Client: My target is MraZ, a transcriptional regulator from Enterobacterales, possibly just one domain of it: MFRGATVVNLDSKGRLAVPTRYRDLLNEEMQGQMVCTIDLHQPCLLLYPLPEWEIIEQKLSRLSSMISAERRIQRLLLGHASECQMDGSGRLLIAATLRQHAGLSKEVMLVGQLNKFELWDEQTWYQQVKDDIDAQQSTQEPLSERLQDLSL

My starting binder is a nanobody, numbered sequentially along its chain: QVKLEESGGGSVQAGGSLRLSCAASGHAFRIIKAGWFRQVPGKEREGVARIIPARGFIWYADSVRDRFTISQDNAKNTVYLQMNSLKLEDTAIYYCTLLVVDLDDEDVTYEVWGQGTQVTVSS

Structure prediction before any mutation:
């Protein structure tokens, strides 16, 4: 399970170093194989180990290309999917079109999200966190059923 | 080499409006992210507004939300900051920043910063 946020540097060619704490797991259990795509809602990228991506692909294969909304989700997630392989130095190449889509600059936030990572421009991440904190302190949003049941 | 020309700064009375412009010029580029920062001398730069057009993402600092609007004209390679209901605390040097892609080598992206334009709000 991936957790926490770590700043990583993206070089001008679009390579980032995976934090050392993840490299052994990704190499030994997943052969360093990853898939990167866009997020449907947020200005970030999703980065899956290949086995986890294959689960997502199975879910997407069940959608109907004859239903406009379902075909749109397939285009966005599958159409932007880019395979990337962690190299011997622990670096991943993020495709140029994906970096452009999320507005990634030199400093990128790698955020663990259980079965995947999110990649954010660092400044955009902190802006989003600030907005999230402000929204959480507001009483204007109703809690979903799952959130009402959440005990922390 | 992409170059930025910032304009539209100057002096205005409190409650007034200004429109900052940031015109980008250069060989074969596309703007993928734009922002405005401001700096009061002796203090750190602070973000004012940002736009990521491909995502429809727009962000504003709380201090300017609902008063400032960031926008982009792709045909002119120009980014704007419309500043309404200006306050004394808006006095600062305003910097445009762009993240651009080199269309001759689309693996290459880089940040470009303007020289800054002074905005002075008086009572």
């Amino acid at each position: 399970m991936f957790r926490g946020a770590t700043v990583v540097n993206l070089d001008s060619k679009g390579r980032l170093a995976v934090p050392t704490r993840y490299r052994d797991l990704l190499n030994e259990e997943m052969q360093g194989q990853m898939v990167c795509t866009i997020d449907l809602h947020q200005p970030c990228l999703l980065l899956y180990p290949l086995p986890e991506w294959e689960i997502i692909e199975q879910k997407l294969s069940r959608l109907s290309s004859m239903i406009s909304a379902e075909r749109r989700i397939q285009r966005l997630l599958l159409g932007h999917a880019s395979e990337c392989q962690m190299d011997g130095s622990g670096r991943l190449l993020i495709a140029a079109t994906l970096r452009q889509h999320a507005g990634l600059s030199k400093e990128v936030m790698l955020v663990g999200q259980l079965n995947k990572f999110e990649l954010w421009d660092e400044q955009t991440w902190y802006q989003q966190v600030k907005d999230d904190i402000d929204a959480q302190q507001s009483t204007q949003e109703p809690l979903s059923e799952r959130l009402q049941d959440l005990s922390l | 080499q992409v170059k930025l020309e910032e304009s539209g700064g100057g002096s205005v009375q409190a409650g007034g409006s200004l429109r900052l412009s940031c015109a980008a010029s250069g060989h074969a580029f596309r703007i993928i992210k734009a922002g405005w920062f401001r700096q009061v001398p002796g203090k750190e730069r602070e973000g004012v507004a940002r736009i990521i057009p491909a995502r429809g993402f727009i962000w504003y600092a709380d201090s300017v939300r609902d008063r400032f609007t960031i926008s982009q004209d792709n045909a002119k390679n120009t980014v704007y900051l419309q500043m309404n209901s200006l306050k004394l605390e808006d006095t600062a040097i305003y910097y445009c920043t762009l993240l651009v892609v080199d269309l001759d080598d689309e693996d290459v992206t880089y940040e470009v910063w303007g020289q800054g334009t002074q905005v002075t709000v008086s009572s």

Where does it sit?

Consultant: On the target's helical stretch from A96 to A102, the following loop through S105, strand residue D121 and the helix bearing Q123, T124 and Q127, with loop residue P43 alongside. All structures and binding verdicts here come from computation, not measurement.

Client: The starting design is the baseline. The binder's K33, in CDR1, forms a salt bridge with target D121 and hydrogen-bonds to the G103 backbone; W59, in CDR2, rests against Q127. Do K33L and W59H help or hurt?

Consultant: They hurt predicted binding badly, leaving no reliable pose. Leucine cannot make lysine's polar bonds and histidine offers less surface, so either could be responsible.

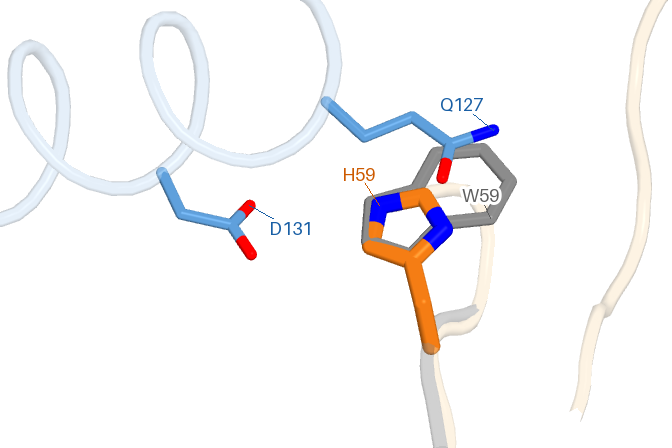
W59H near target Q127 and D131, overlaid on the baseline pose, with the old side chain gray, the new orange and target residues blue. Here and below, any dashes link polar atoms that lie close in one sampled model; the text goes by what most predictions agree on, which may be fewer bonds.

Client: In CDR2, R50 pairs with target D121 and hydrogen-bonds to Q123, T124 and Q127, while F57 lies against P43 and T124. Are R50S and F57Q bad news?

Consultant: Yes, predicted binding falls. S50 reaches only Q123 and Q57 only P43. The smaller side chains probably cover this helix less well.

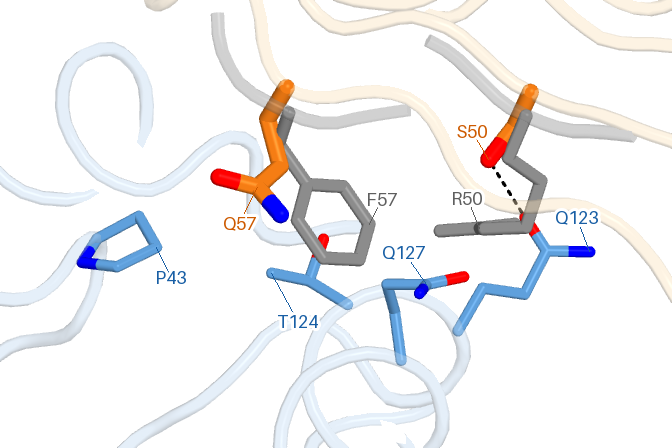
R50S and F57Q near target P43, Q123, T124 and Q127, with the old binder overlaid on the new pose.

Client: CDR1's I32 sits against target Q100, and CDR2's A54 grazes H101. Do I32H and A54T cost us anything?

Consultant: Yes, a great deal of predicted binding, and no dependable pose emerges. Both are more polar and bulkier, perhaps crowding a close fit.

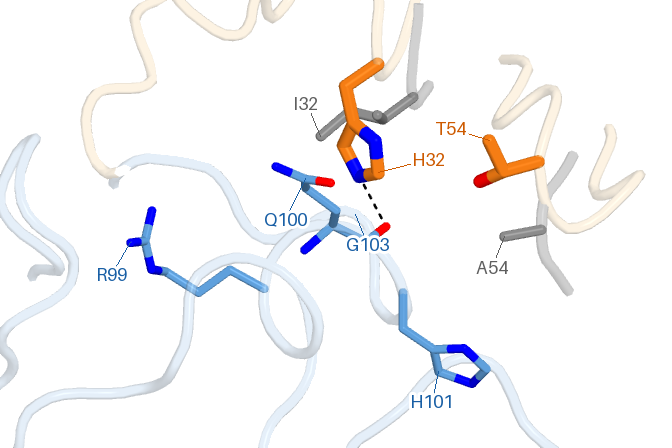
I32H and A54T near target R99, Q100, H101 and G103.

Client: In CDR2, I52 brushes target H101 to G103 and T124. R55 contacts P43 and hydrogen-bonds to H101 and the D39 and Q42 backbones. With I52Q and R55Y, is the binder less sticky?

Consultant: Yes, in the model. Both new residues hydrogen-bond to H101, but the D39 and Q42 bonds go, and F57 leaves T124. The pair may unsettle how CDR2 sits.

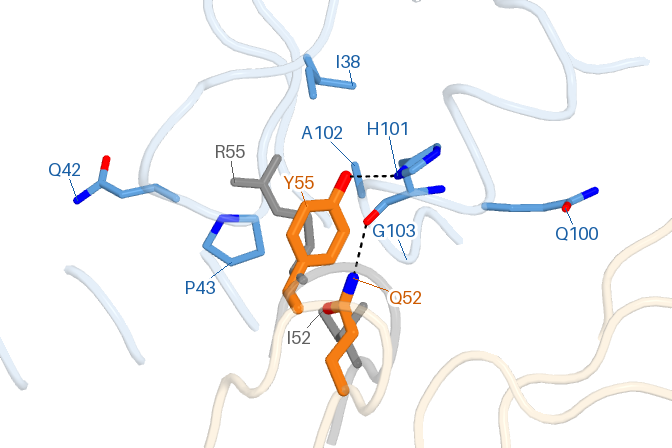
R55Y and I52Q near target Q42, P43 and Q100 to G103.

Client: CDR1's R30 hydrogen-bonds to target Q100, and R55 spans D39, Q42, P43 and H101. Do R30N and R55Q help or hurt?

Consultant: They hurt, by prediction. Q55 keeps P43 and H101, but N30 makes no lasting contact, and binder E106 loses its backbone bond to Q100. A looser hold on Q100 may contribute.

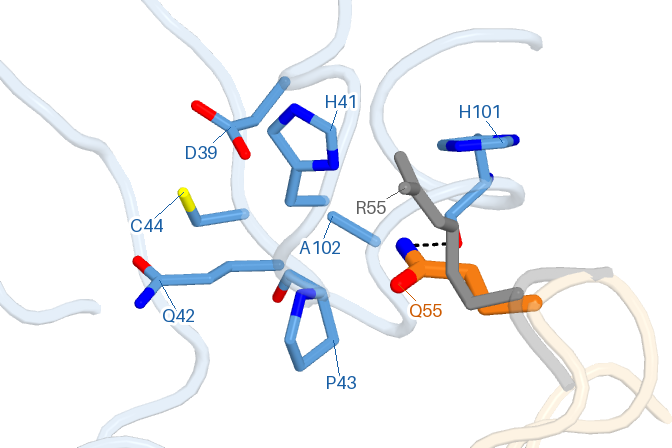
R55Q near target D39, Q42, P43 and H101.

Client: CDR3's E111 only skims target S105. Is E111P bad news?

Consultant: Neither good nor bad: computed binding is about level. Proline has no stable contact, but there was apparently little to lose.

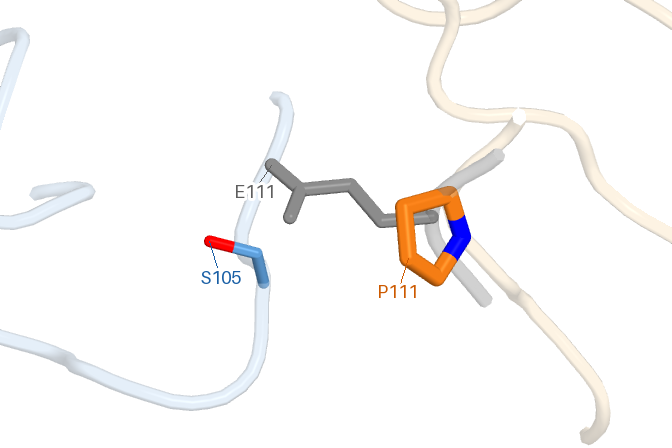
E111P beside target S105.

Client: K33 and R50 both pair with target D121, besides making hydrogen bonds nearby. Do K33W and R50Y cost us binding?

Consultant: Yes, the predicted loss is large, with no trustworthy pose. Bulky aromatics plausibly fit poorly here, and they remove both of D121's positive partners.

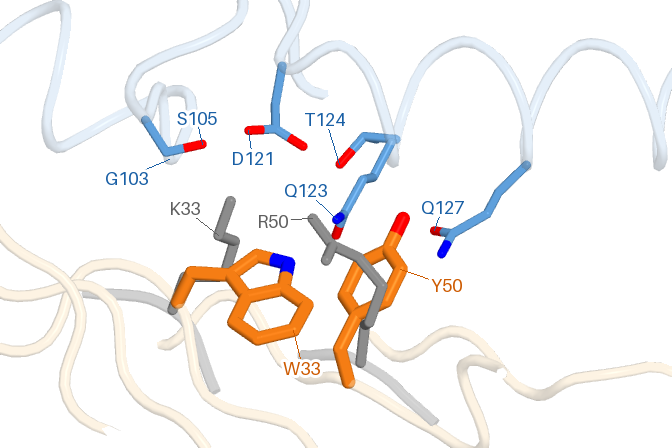
R50Y and K33W near target G103, D121 and Q123, overlaid on the baseline pose.

Client: I32 leans on target Q100, and I52 lightly meets H101 to G103. Do I32Y and I52T make the binder less sticky?

Consultant: Yes, far less in the prediction, and its placement becomes uncertain. This patch may prefer isoleucine's nonpolar shape, though the two effects cannot be separated.

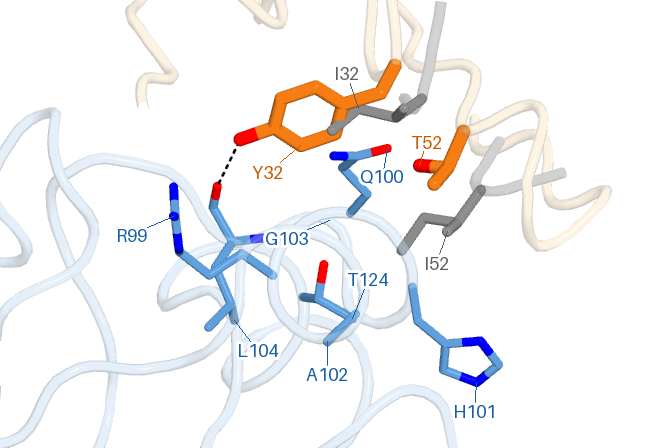
I32Y and I52T near target Q100 to G103.

Client: A54 has just that faint contact with target H101. Does A54G help or hurt?

Consultant: It hurts predicted binding, and no convincing pose remains. So slight a contact hardly explains that; glycine may make CDR2 too flexible.

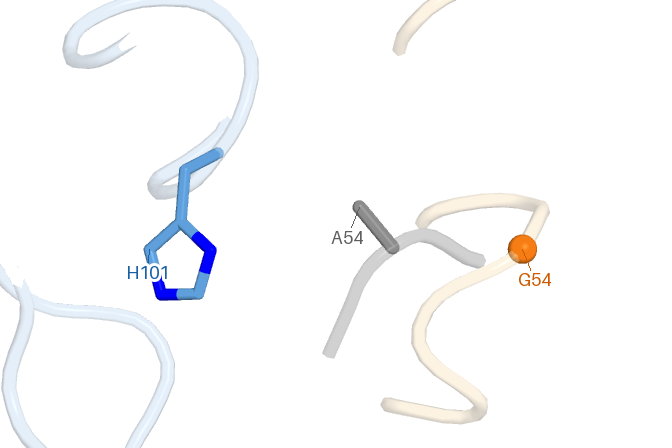
A54G beside target H101.

Client: CDR3's V108 has no consistent contact with the target. Is V108Y bad news?

Consultant: No, expected binding hardly moves. Tyrosine only grazes the target's S12 loop, suggesting room for a ring but little reward.

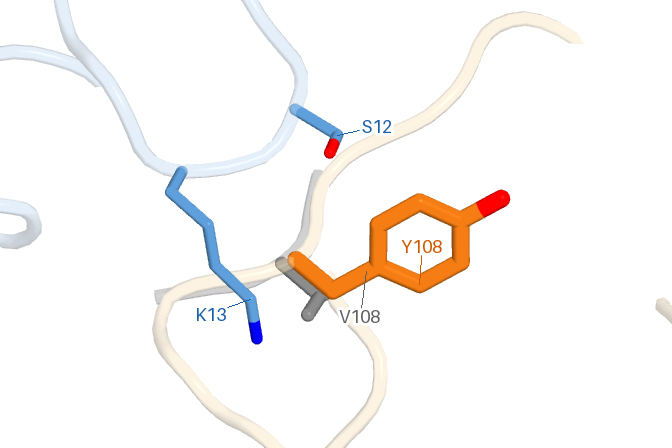
V108Y near target S12 and K13.

Client: In CDR3, D107 bonds through its backbone to target R99, and E111 skims S105. Do D107E and E111D cost us anything?

Consultant: No, predicted binding improves. E107 adds a salt bridge to R99, and D111 hydrogen-bonds and packs against S105, although R50 loses its D121 bridge. Each acid's new length seems to suit its partner. This candidate becomes the baseline.

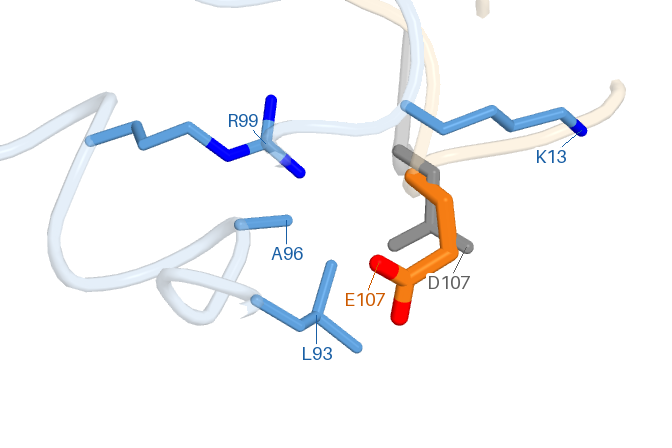
D107E near target K13, L93, A96 and R99.

Client: R55 still touches target D39, Q42, P43 and H101, and D111 now holds S105. With R55P and D111R, is the binder less sticky?

Consultant: Yes, much less as modelled, with no credible pose. Proline could distort CDR2, or the long, positive arginine could fit poorly beside S105.

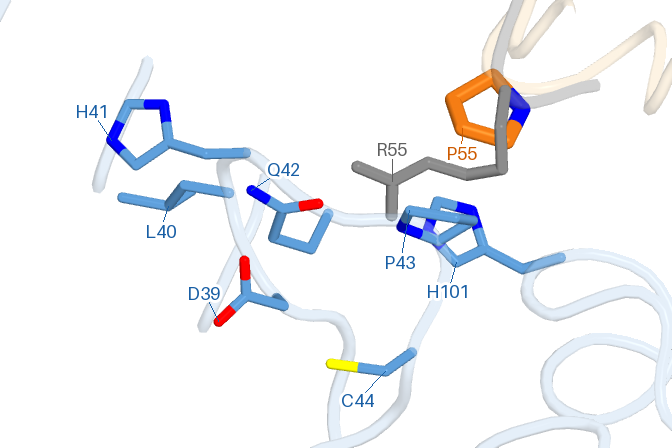
R55P near target D39 to C44 and H101.

Client: Take R55 alone, with those same contacts. Does R55N help or hurt?

Consultant: It helps predicted binding. N55 gives up D39 and Q42, but packs against P43 and H101 and bonds to the H101 backbone; R50 regains D121. A compact amide may settle more easily here. Q55 made similar contacts, but came paired with R30N. N55 joins the baseline.

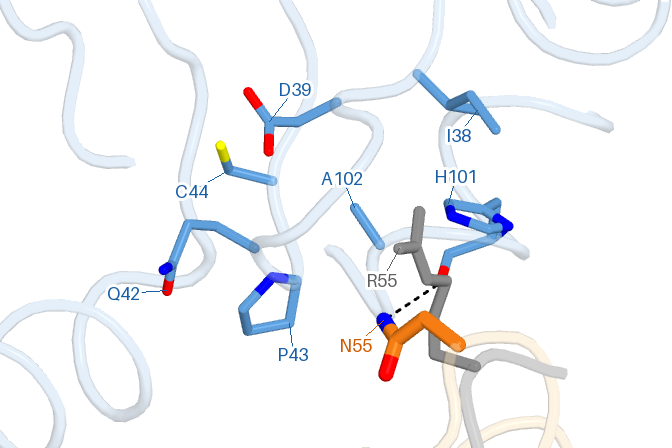
R55N near target D39, Q42, P43 and H101.

Client: CDR3's E106 now just brushes target A96 and Q100, while V108 remains free. Are E106P and V108E bad news?

Consultant: Neither good nor bad, the model says. P106 gains a backbone bond to Q100, E108 finds no partner, and D111 loses its S105 bond. These changes may cancel, and the baseline stands.

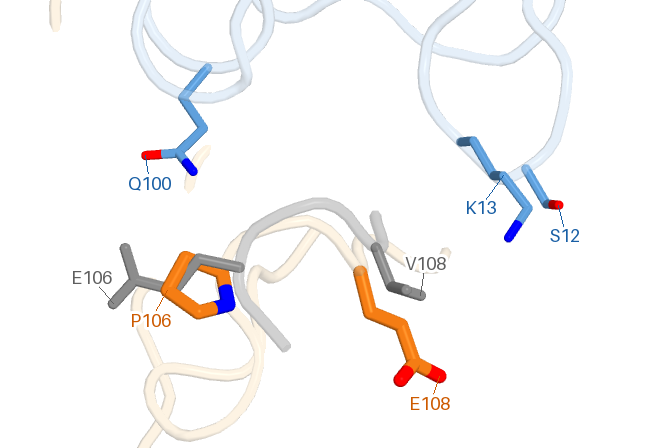
E106P and V108E near target S12, K13 and Q100.

Client: R30 hydrogen-bonds to target Q100, and CDR3's T109 lightly touches R99 and L104. Do R30W and T109D cost us binding?

Consultant: No, they gain predicted binding. W30 lies across A96, T97 and Q100. D109 forms a salt bridge with R99 and a backbone-to-backbone bond with S12. Broader packing and charge pairing probably outweigh R50's lost bonds to D121, T124 and Q127, though neither substitution is tested alone. Both enter the baseline.

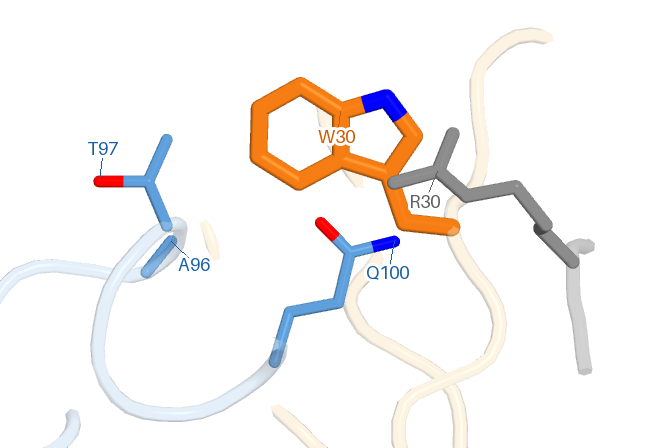
R30W against target A96, T97 and Q100.

Client: W30 covers those three target residues, while CDR2's P53 has no persistent contact. Do W30T and P53A leave the binder less sticky?

Consultant: Yes, predicted binding drops sharply. T30 reaches only Q100 and A53 makes no stable contact, while A54 loses Q100 and H101, and N55 loses P43. Losing both the broad ring and proline's stiffness may be why.

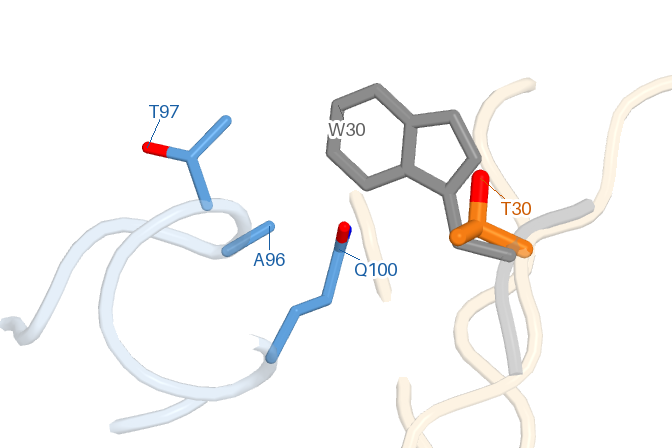
W30T near target A96, T97 and Q100.

Client: I52 now packs against target A102 and G103, and CDR3's V101 grazes A96 and R99. Do I52N and V101F help or hurt?

Consultant: They hurt heavily in the prediction, with no reliable pose. Asparagine may spoil nonpolar packing, or phenylalanine may crowd the helix.

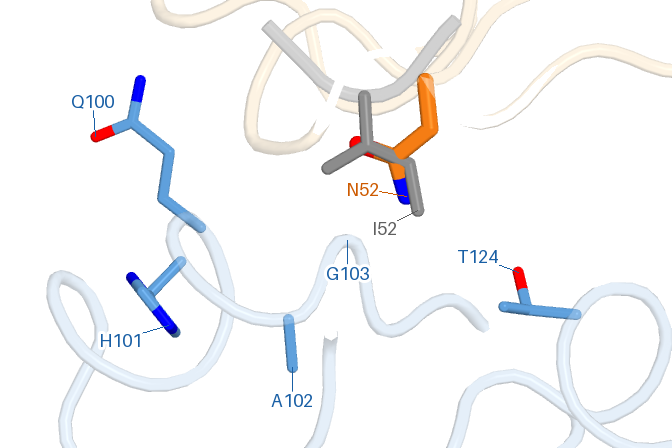
I52N near target Q100 to G103 and T124.

Client: Which design is best overall?

Consultant: The one carrying R30W, R55N, D107E, T109D and E111D. It has a confidently modelled interface and far better predicted binding than the start: QVKLEESGGGSVQAGGSLRLSCAASGHAFWIIKAGWFRQVPGKEREGVARIIPANGFIWYADSVRDRFTISQDNAKNTVYLQMNSLKLEDTAIYYCTLLVVDLDDEEVDYDVWGQGTQVTVSS

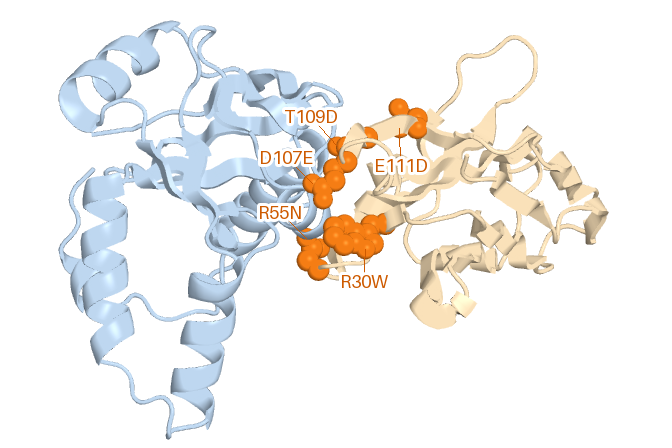
The final complex, with the target pale blue, the binder pale orange and side chains that differ from the start as orange spheres.

Client: What does this target want from a binder?

Consultant: The predictions favor a broad aromatic at binder position 30, over target A96, T97 and Q100, and acids at 107 and 109, near R99. They favor nonpolar I32, I52 and A54 along Q100 to G103, and a compact amide at 55, against P43 and H101. K33 supplies a positive partner for D121, while R50, F57 and W59 cover the helix from Q123 to Q127, and framework D62 pairs with K130. Positions 106 and 108 look tolerant.

The predictions argue against glycine at 54. They also disfavor replacing K33, putting rings at 32 or polar residues at 52, and loosening or distorting CDR2, though those warnings rest on paired substitutions.